# Mutations in a minibinder against a bacterial calcineurin-like phosphoesterase domain

Target, a bacterial calcineurin-like phosphoesterase domain-containing protein: MNKIRRLGLIGDIHGDDALLEQALRLLSERGVERIAATGDIVDGPGSIDRCCELLAAHRVLAVRGNHDRWLLEGVLRDLPHATLASALTPTAKDFIAGLPPTLELDTPRGRLLLCHGLGPHDTKKVNPDDSGYALESNFELQELLCSSRGYRWILNGHSHRRMVRHFPEGTTIVNAGTLGPDEHSGGCLELDFETGVARLFEFTPTGRLDSAPSEIPLLG

Starting design, a 64-residue minibinder: QEEEEEEIEFLRGGYRIEIRKGWLYVYDSKGNLILAGKFTEEEQEEFIRKFLEEFERRFEREER

In silico complex, binder last:
Amino acid sequence: MNKIRRLGLIGDIHGDDALLEQALRLLSERGVERIAATGDIVDGPGSIDRCCELLAAHRVLAVRGNHDRWLLEGVLRDLPHATLASALTPTAKDFIAGLPPTLELDTPRGRLLLCHGLGPHDTKKVNPDDSGYALESNFELQELLCSSRGYRWILNGHSHRRMVRHFPEGTTIVNAGTLGPDEHSGGCLELDFETGVARLFEFTPTGRLDSAPSEIPLLG
Amino acid sequence: QEEEEEEIEFLRGGYRIEIRKGWLYVYDSKGNLILAGKFTEEEQEEFIRKFLEEFERRFEREER
């Protein structure tokens, strides 16, 4: 039996190894069964090698984001802290190269898709305020919502906009946002699929992860 | 312990919108959560404005 009841969730990492270590420690202390990450490990000011080491040491279920794919493909990114593949250890390169684009997991309430964007499309997204035509014309979203795979949960990132959104097709999308703080994100999550609660760990005024969570309903 | 919860509630067409600590929650007429998302204050105002405009447009058509 491999159904996951409580899952830690970390969004876009972008090289923040210090916050990643804090999030992993916090989630481990919470006693979650596994920790998942939505990718975009690279392209940020911290140590990518350290991020990979931390993810491996904690056996994190991680997928590849578009920035990770671009690094592997040799695509130049005009960014302040774009990661150079030549600067990575062989171990970190192998870790990133081994990331799948998606992962599937089982929960007591149904099948879960872990991805970066919308399924295998790591640059596609749905925002919390998308409605009407924006939703109907979003082919990649509609494909997932109507998939014969029957996803109860989709966990993603990419947009940097944290959300929990229930769709009438029966799928709930949880966007993990970013690990680092910004206007729409920051921190990490614990998802309790049995009780139907998302626990959000944000920051104290001093900028550390706050172990006292806010709660958001997971069941619509 | 300090949790300055700012709750703002709008009730239109059976939908309920709450805002707490930068999070916007939308519930349907049966009380089911449809959406929770982190919005800036400007995005909250725009979302609510569009929601109210959609209601006014629909109400005017039905009263004709």

The site centred on a target strand running from Met163 to His166. The binder's fourth strand lay alongside it, with backbone hydrogen bonds from Ile34, Ala36 and Lys38 to target His166, Val164 and Arg162, respectively. Binder Trp23 rested against target Arg162, Leu200 and Ile216, while the binder's helix reached target Asp129, Arg161 and His184.

All structures and binding effects described here were computed, not measured. Each variant was made from and compared with the working design, the best one up to that point. Residues belong to the binder unless marked as the target's.

## Phe39→Met/Glu41→Pro

This pair was predicted to be harmless but brought no benefit, and was not kept. Loop residue Met39 touched target Pro128 and Asp129 as phenylalanine had, suggesting that an aromatic ring was unnecessary there. Helix position 41 had no lasting target contact with either side chain.

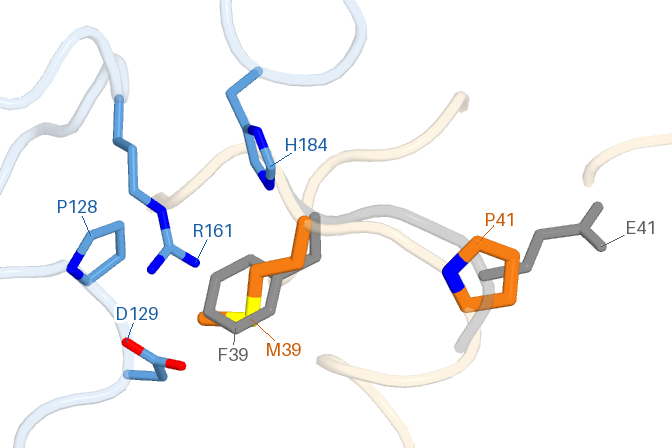
Phe39→Met/Glu41→Pro near target Pro128, Asp129, Arg161 and His184, with old side chains gray, new ones orange and target residues blue. Dashes in these pictures mark polar contacts in a single prediction; the discussion ignores those that don't recur across predictions.

## Glu43→Asp/Phe47→Tyr

These helix mutations were predicted to be severely damaging and were discarded. Glu43 had formed a salt bridge with target Arg161 and a hydrogen bond to target His184, and Phe47 had leaned on target Asp129. The variant could not be placed reliably on the target. Aspartate keeps the charge but is one carbon shorter, so it may have fallen short of its partners.

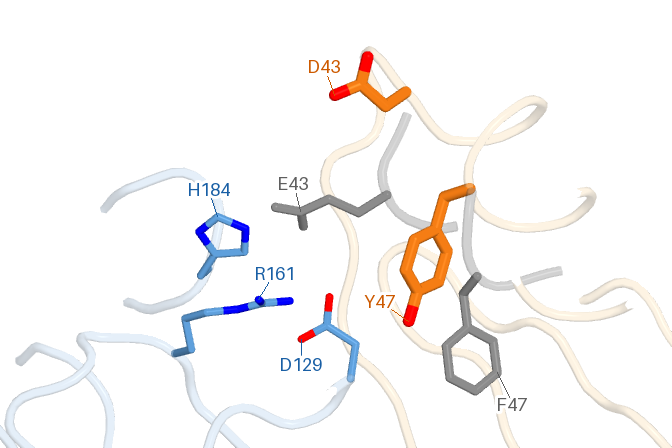
Glu43→Asp/Phe47→Tyr overlaid on the working design's pose, with target Asp129, Arg161 and His184.

## Leu35→Val/Phe47→Tyr

Leu35→Val/Phe47→Tyr gave a predicted gain and became the working design. Val35, in the fourth strand, retained leucine's contacts with target Pro128 and Arg165, and Tyr47 stayed against target Asp129. The contacts therefore did not explain the gain, although valine's preference for strands may have contributed. The acceptance of Tyr47 here pointed to Asp43 as the likelier problem in the previous variant.

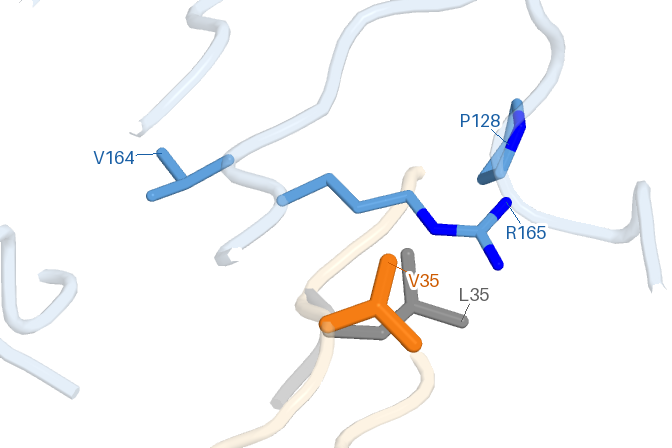
Leu35→Val with target Pro128, Val164 and Arg165.

## Leu33→Met/Ile34→Leu/Phe39→Glu

A large predicted loss followed these mutations, and they were set aside. Loop residue Leu33 had contacted target His166 and Pro217, Ile34 had paired with the backbone of target His166, and Phe39 had covered target Pro128 and Asp129. No dependable binding arrangement emerged. Replacing a ring with a negative charge near target Asp129 might have been unfavorable in this setting, but no single mutation could be blamed.

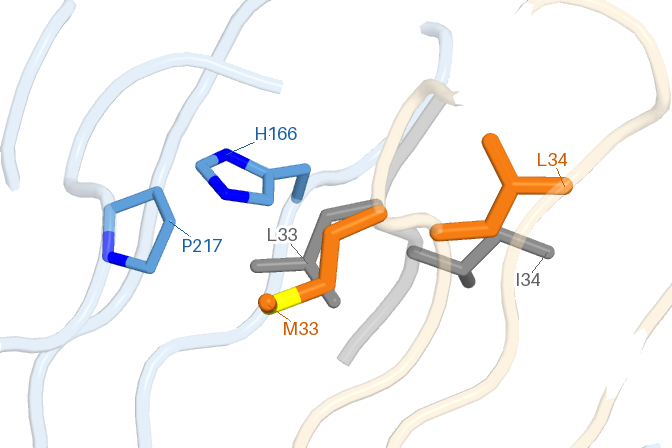
Leu33→Met and Ile34→Leu overlaid on the working design's pose, with target His166 and Pro217.

## Asn32→Glu/Gly37→Arg/Tyr47→Leu

This combination was predicted to be very harmful and was dropped. Asn32 had touched target Gly220, Tyr47 had lain against target Asp129, and Gly37, in the fourth strand, had only grazed target Pro128, Arg162 and Met163. The variant's position on the target was uncertain. Arginine may have been too bulky for the space at position 37, though the other mutations could also have contributed.

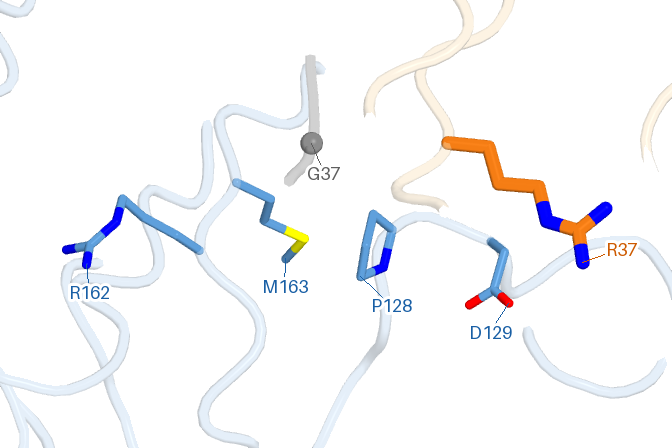
Gly37→Arg overlaid on the working design's pose, with target Pro128, Asp129, Arg162 and Met163.

## Val26→Glu/Lys38→Gln

Val26→Glu/Lys38→Gln was predicted to be advantageous, and both mutations were carried forward. Gln38 gave up lysine's salt bridge to target Glu202 but kept the backbone bond to target Arg162, and it added hydrogen bonds to target Arg162 and Ser185. A neutral amide, able to donate and accept hydrogen bonds, plausibly suited this site of mixed charge. Position 26, in the third strand, had no persistent target contact before or after, but an indirect effect remained possible.

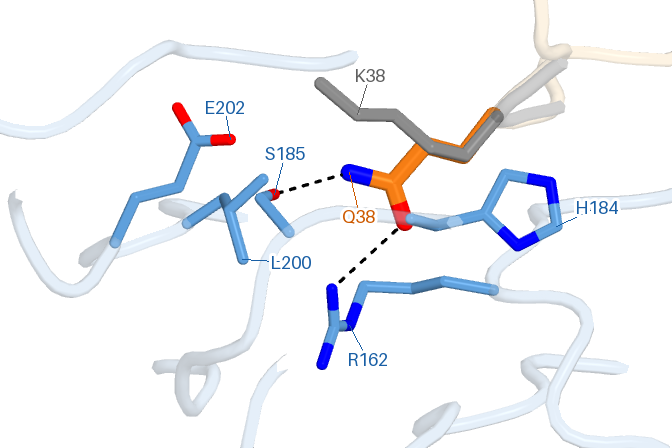
Lys38→Gln with target Arg162, His184, Ser185, Leu200 and Glu202.

## Tyr25→Asp/Gln38→Lys

These mutations produced a steep predicted loss and were rejected. Tyr25, in the third strand, had lightly brushed target Glu215, Ile216 and Pro217, and Gln38 had supplied the bonds just described. No convincing complex was obtained. Earlier designs had docked with Lys38, so suspicion fell mainly on Asp25, which removed a ring and put negative charge near target Glu215.

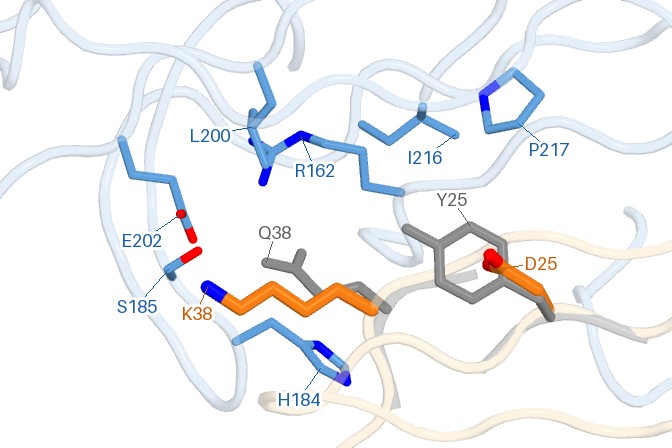
Tyr25→Asp/Gln38→Lys overlaid on the working design's pose, with target Arg162, His184, Ser185, Glu202, Ile216 and Pro217.

## Leu33→Val/Ala36→Gly

Shrinking these side chains was predicted to be highly damaging, and the working design stood. Leu33 had rested on target Pro217, and Ala36 had made the central backbone bond to target Val164. The variant lacked a reliable placement. Glycine's flexibility may have loosened the pairing strand, or valine may have been too short to reach the proline.

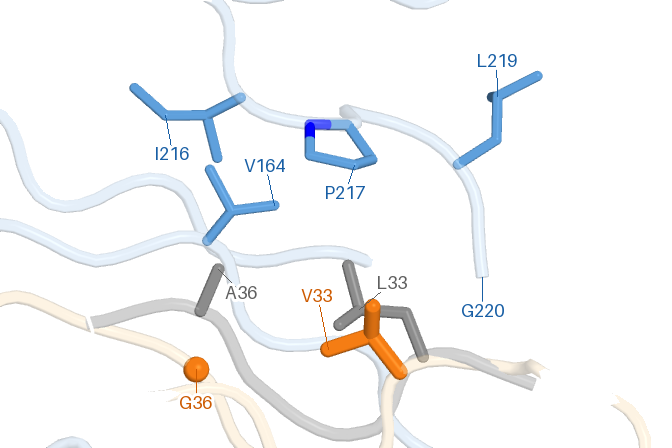
Leu33→Val/Ala36→Gly overlaid on the working design's pose, with target Val164, Ile216, Pro217, Leu219 and Gly220.

## Ile34→Leu/Gly37→Ala/Phe39→Glu

This set was predicted to be helpful and became the working design. Leu34 preserved the backbone bond to target His166, and Ala37 made firm contact with target Pro128, which glycine had only skimmed. Glu39 traded phenylalanine's contacts with target Pro128 and Asp129 for a salt bridge to target Arg161. Gln38 also gained a hydrogen bond to target Glu202, although Glu46 came near the like-charged target Asp129.

Leu34 and Glu39 had both appeared in an earlier variant with a large predicted loss, so their effect seemed to depend on context. Ala37 may have replaced the packing lost with Phe39, but this was not tested separately.

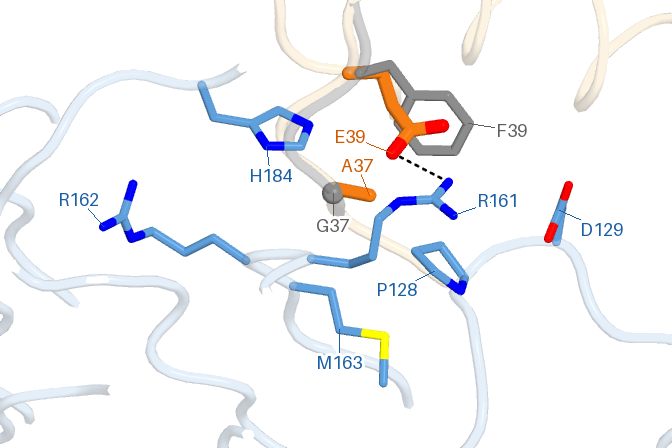
Phe39→Glu and Gly37→Ala with target Pro128, Asp129, Arg161, Arg162, Met163 and His184.

## Leu33→Met/Arg58→Leu

Leu33→Met/Arg58→Leu was predicted to be tolerated, without enough benefit to be kept. Met33 stayed on target Pro217 and exchanged target His166 for target Val164, while helix position 58 remained outside the interface. Met33, Leu34 and Glu39 now coexisted without penalty, further suggesting that their earlier predicted loss depended on the surrounding sequence.

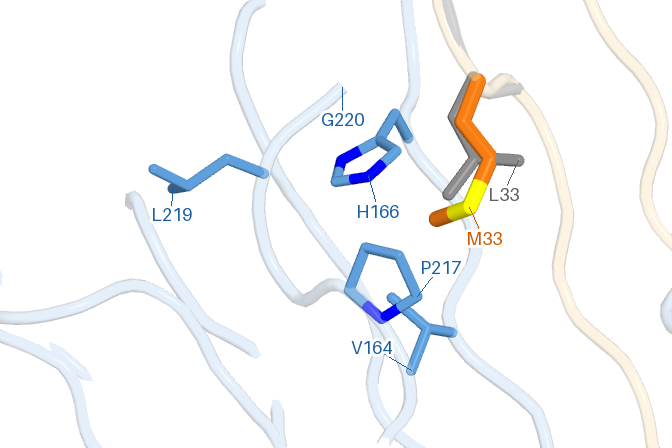
Leu33→Met with target Val164, His166, Pro217, Leu219 and Gly220.

## Leu34→Phe/Gln38→Ile

A large predicted loss ruled out these fourth-strand mutations. Leu34 had bonded to the backbone of target His166, and Gln38 had hydrogen-bonded to target Arg162, Ser185 and Glu202. The variant could not be positioned with confidence. Isoleucine's side chain cannot form hydrogen bonds, which offered a likely explanation, although crowding by Phe34 was also possible.

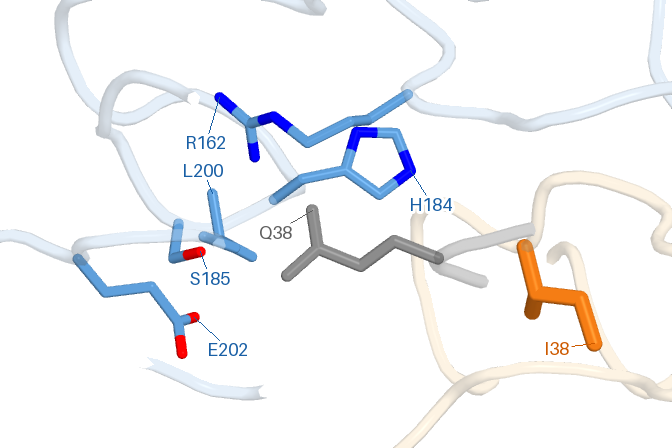
Gln38→Ile overlaid on the working design's pose, with target Arg162, His184, Ser185, Leu200 and Glu202.

## Glu6→Arg/Leu33→Met

This variant was predicted to be harmless and left the working design in place. Met33 again touched target Val164 and Pro217, and loop position 6 made no regular target contact. Glu46 no longer sat close to target Asp129, but that brought no evident advantage.

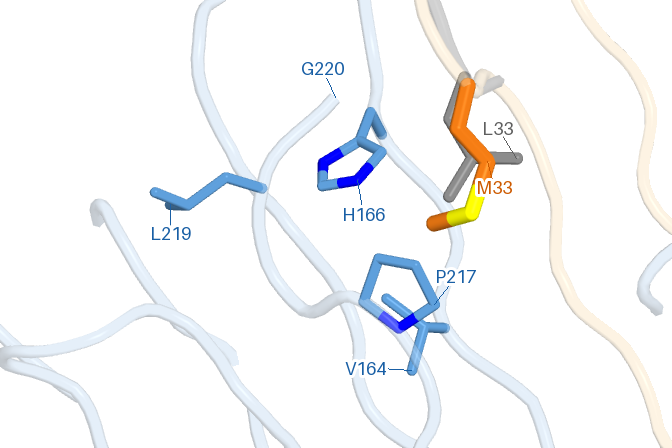
Leu33→Met beside target Val164, His166, Pro217, Leu219 and Gly220.

## Leu33→Met/Glu54→Lys/Glu63→Arg

Neither a predicted gain nor a loss resulted from these mutations, and none was retained. Met33 repeated its shift from target His166 to target Val164. The charge reversals lay on the helix outside the interface, which probably explained their lack of effect.

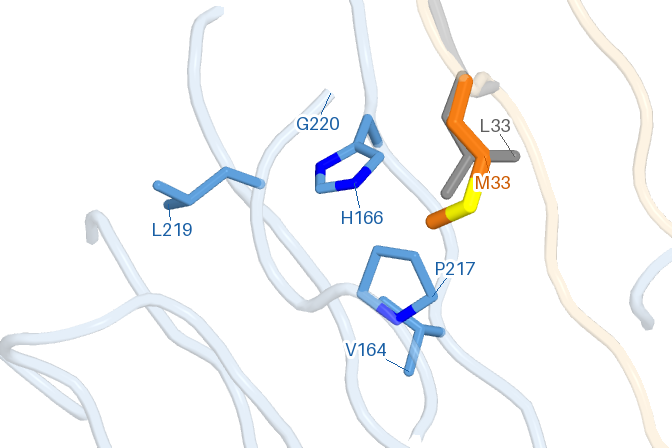
Leu33→Met near target Val164, His166, Pro217, Leu219 and Gly220.

## Ile8→Arg/Leu33→Met

Ile8→Arg/Leu33→Met was predicted to be neutral and was not adopted. Loop position 8 stayed clear of the target. Met33 reached target Gly220 as well as target Val164 and Pro217, but the extra contact did not appear to matter.

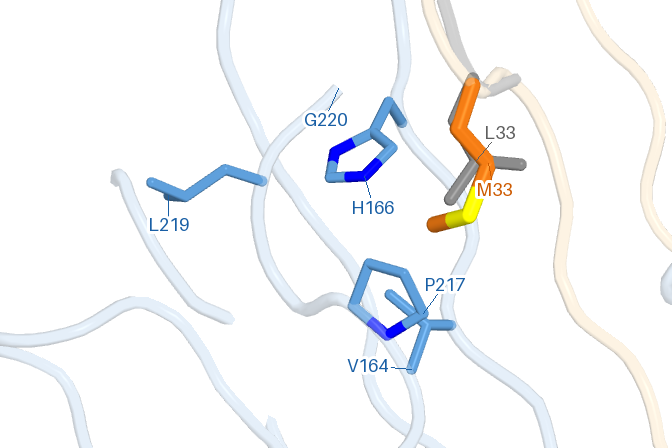
Leu33→Met among target Val164, His166, Pro217, Leu219 and Gly220.

## Glu4→Tyr/Asn32→Arg

These loop mutations were predicted to be tolerated, with no change to the working design. Arg32 lay against target Gly220, the chain's last residue, which asparagine had scarcely reached. Such a peripheral contact probably added little, and position 4 did not engage the target.

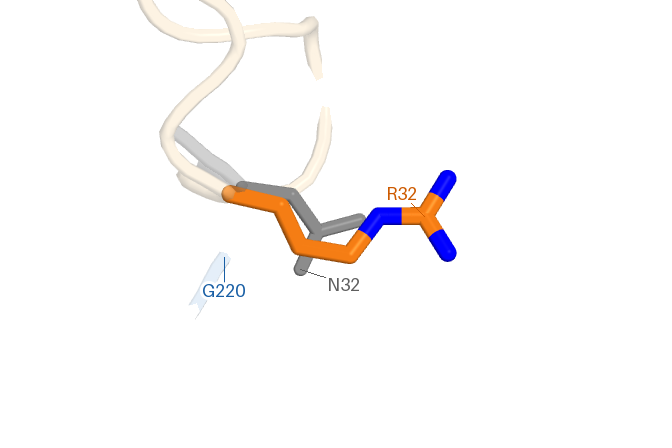
Asn32→Arg with target Gly220.

## Asn32→Arg/Leu33→Met

Together, these mutations were again predicted to be harmless and were not kept. Arg32 met target Gly220, and Met33 met target Val164 and Pro217, reproducing their earlier contacts with no combined benefit.

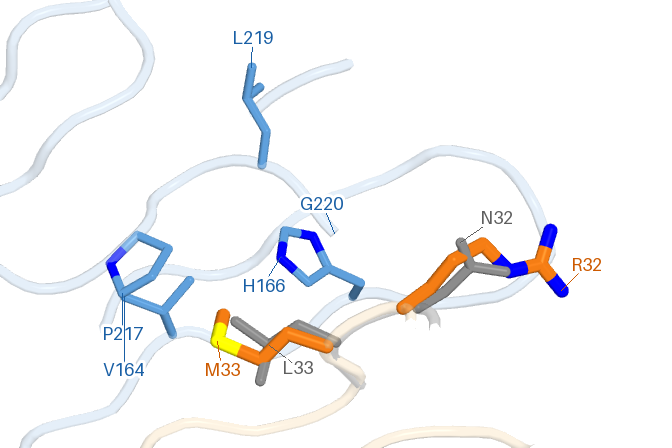
Asn32→Arg/Leu33→Met with target Val164, His166, Pro217, Leu219 and Gly220.

## Glu2→Ser/Ile19→Val/Leu24→Val

The predicted effect of this set was negligible, and it was not adopted. Position 2 lay in a loop, and positions 19 and 24 in the second and third strands. None held a target contact before or after, and the smaller strand residues were apparently accommodated.

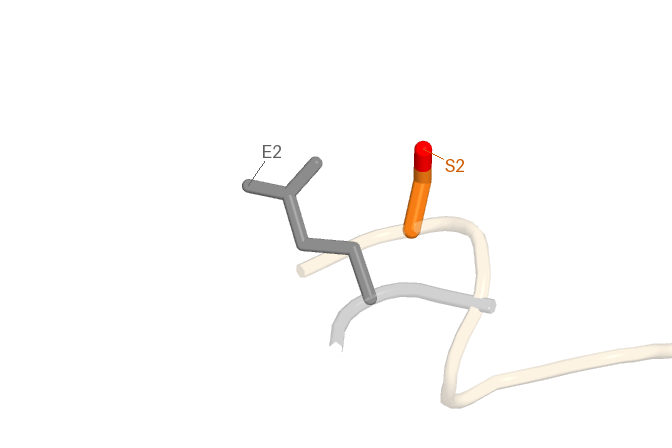
Glu2→Ser, with no target residue near enough to be drawn.

## The final design and what the target favors

The best design overall carried Val26→Glu/Ile34→Leu/Leu35→Val/Gly37→Ala/Lys38→Gln/Phe39→Glu/Phe47→Tyr. It showed a large predicted gain over the start, with a confidently modelled interface.

Final design: QEEEEEEIEFLRGGYRIEIRKGWLYEYDSKGNLLVAAQETEEEQEEYIRKFLEEFERRFEREER

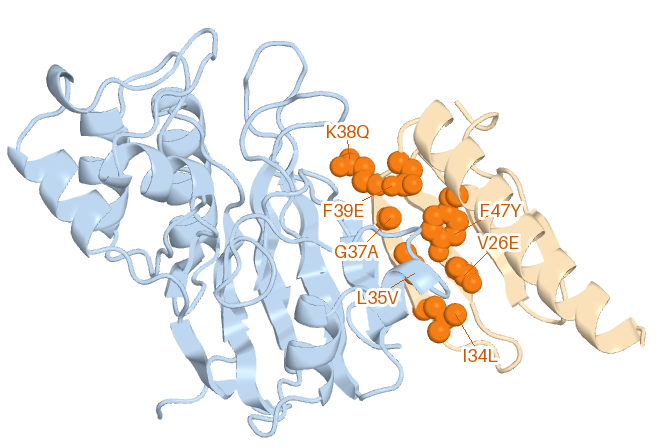
The final complex, with the target pale blue, the binder pale orange and side chains that differ from the start as orange spheres.

The predictions favored a binder strand paired through positions 34, 36 and 38 with the backbone of target His166, Val164 and Arg162. Along it, they favored Leu34, compact side chains at positions 35 to 37, and a hydrogen-bonding glutamine at 38. Hydrophobic cover came from Trp23, which was never varied, and from leucine or methionine at 33. Glutamates at 39 and 43 suited target Arg161, the former in a design that also had Ala37. Tyr47 lay against target Pro128 and Asp129, and Lys50 formed a salt bridge with the latter.

The predictions argued against shortening Glu43, placing an acid at 25, glycine at 36, a bulky residue at 37 or a nonpolar one at 38. Each of these was tested only alongside other mutations, so the individual warnings remained inferences. Variants confined to the edge of the site or to positions outside it offered no predicted gain.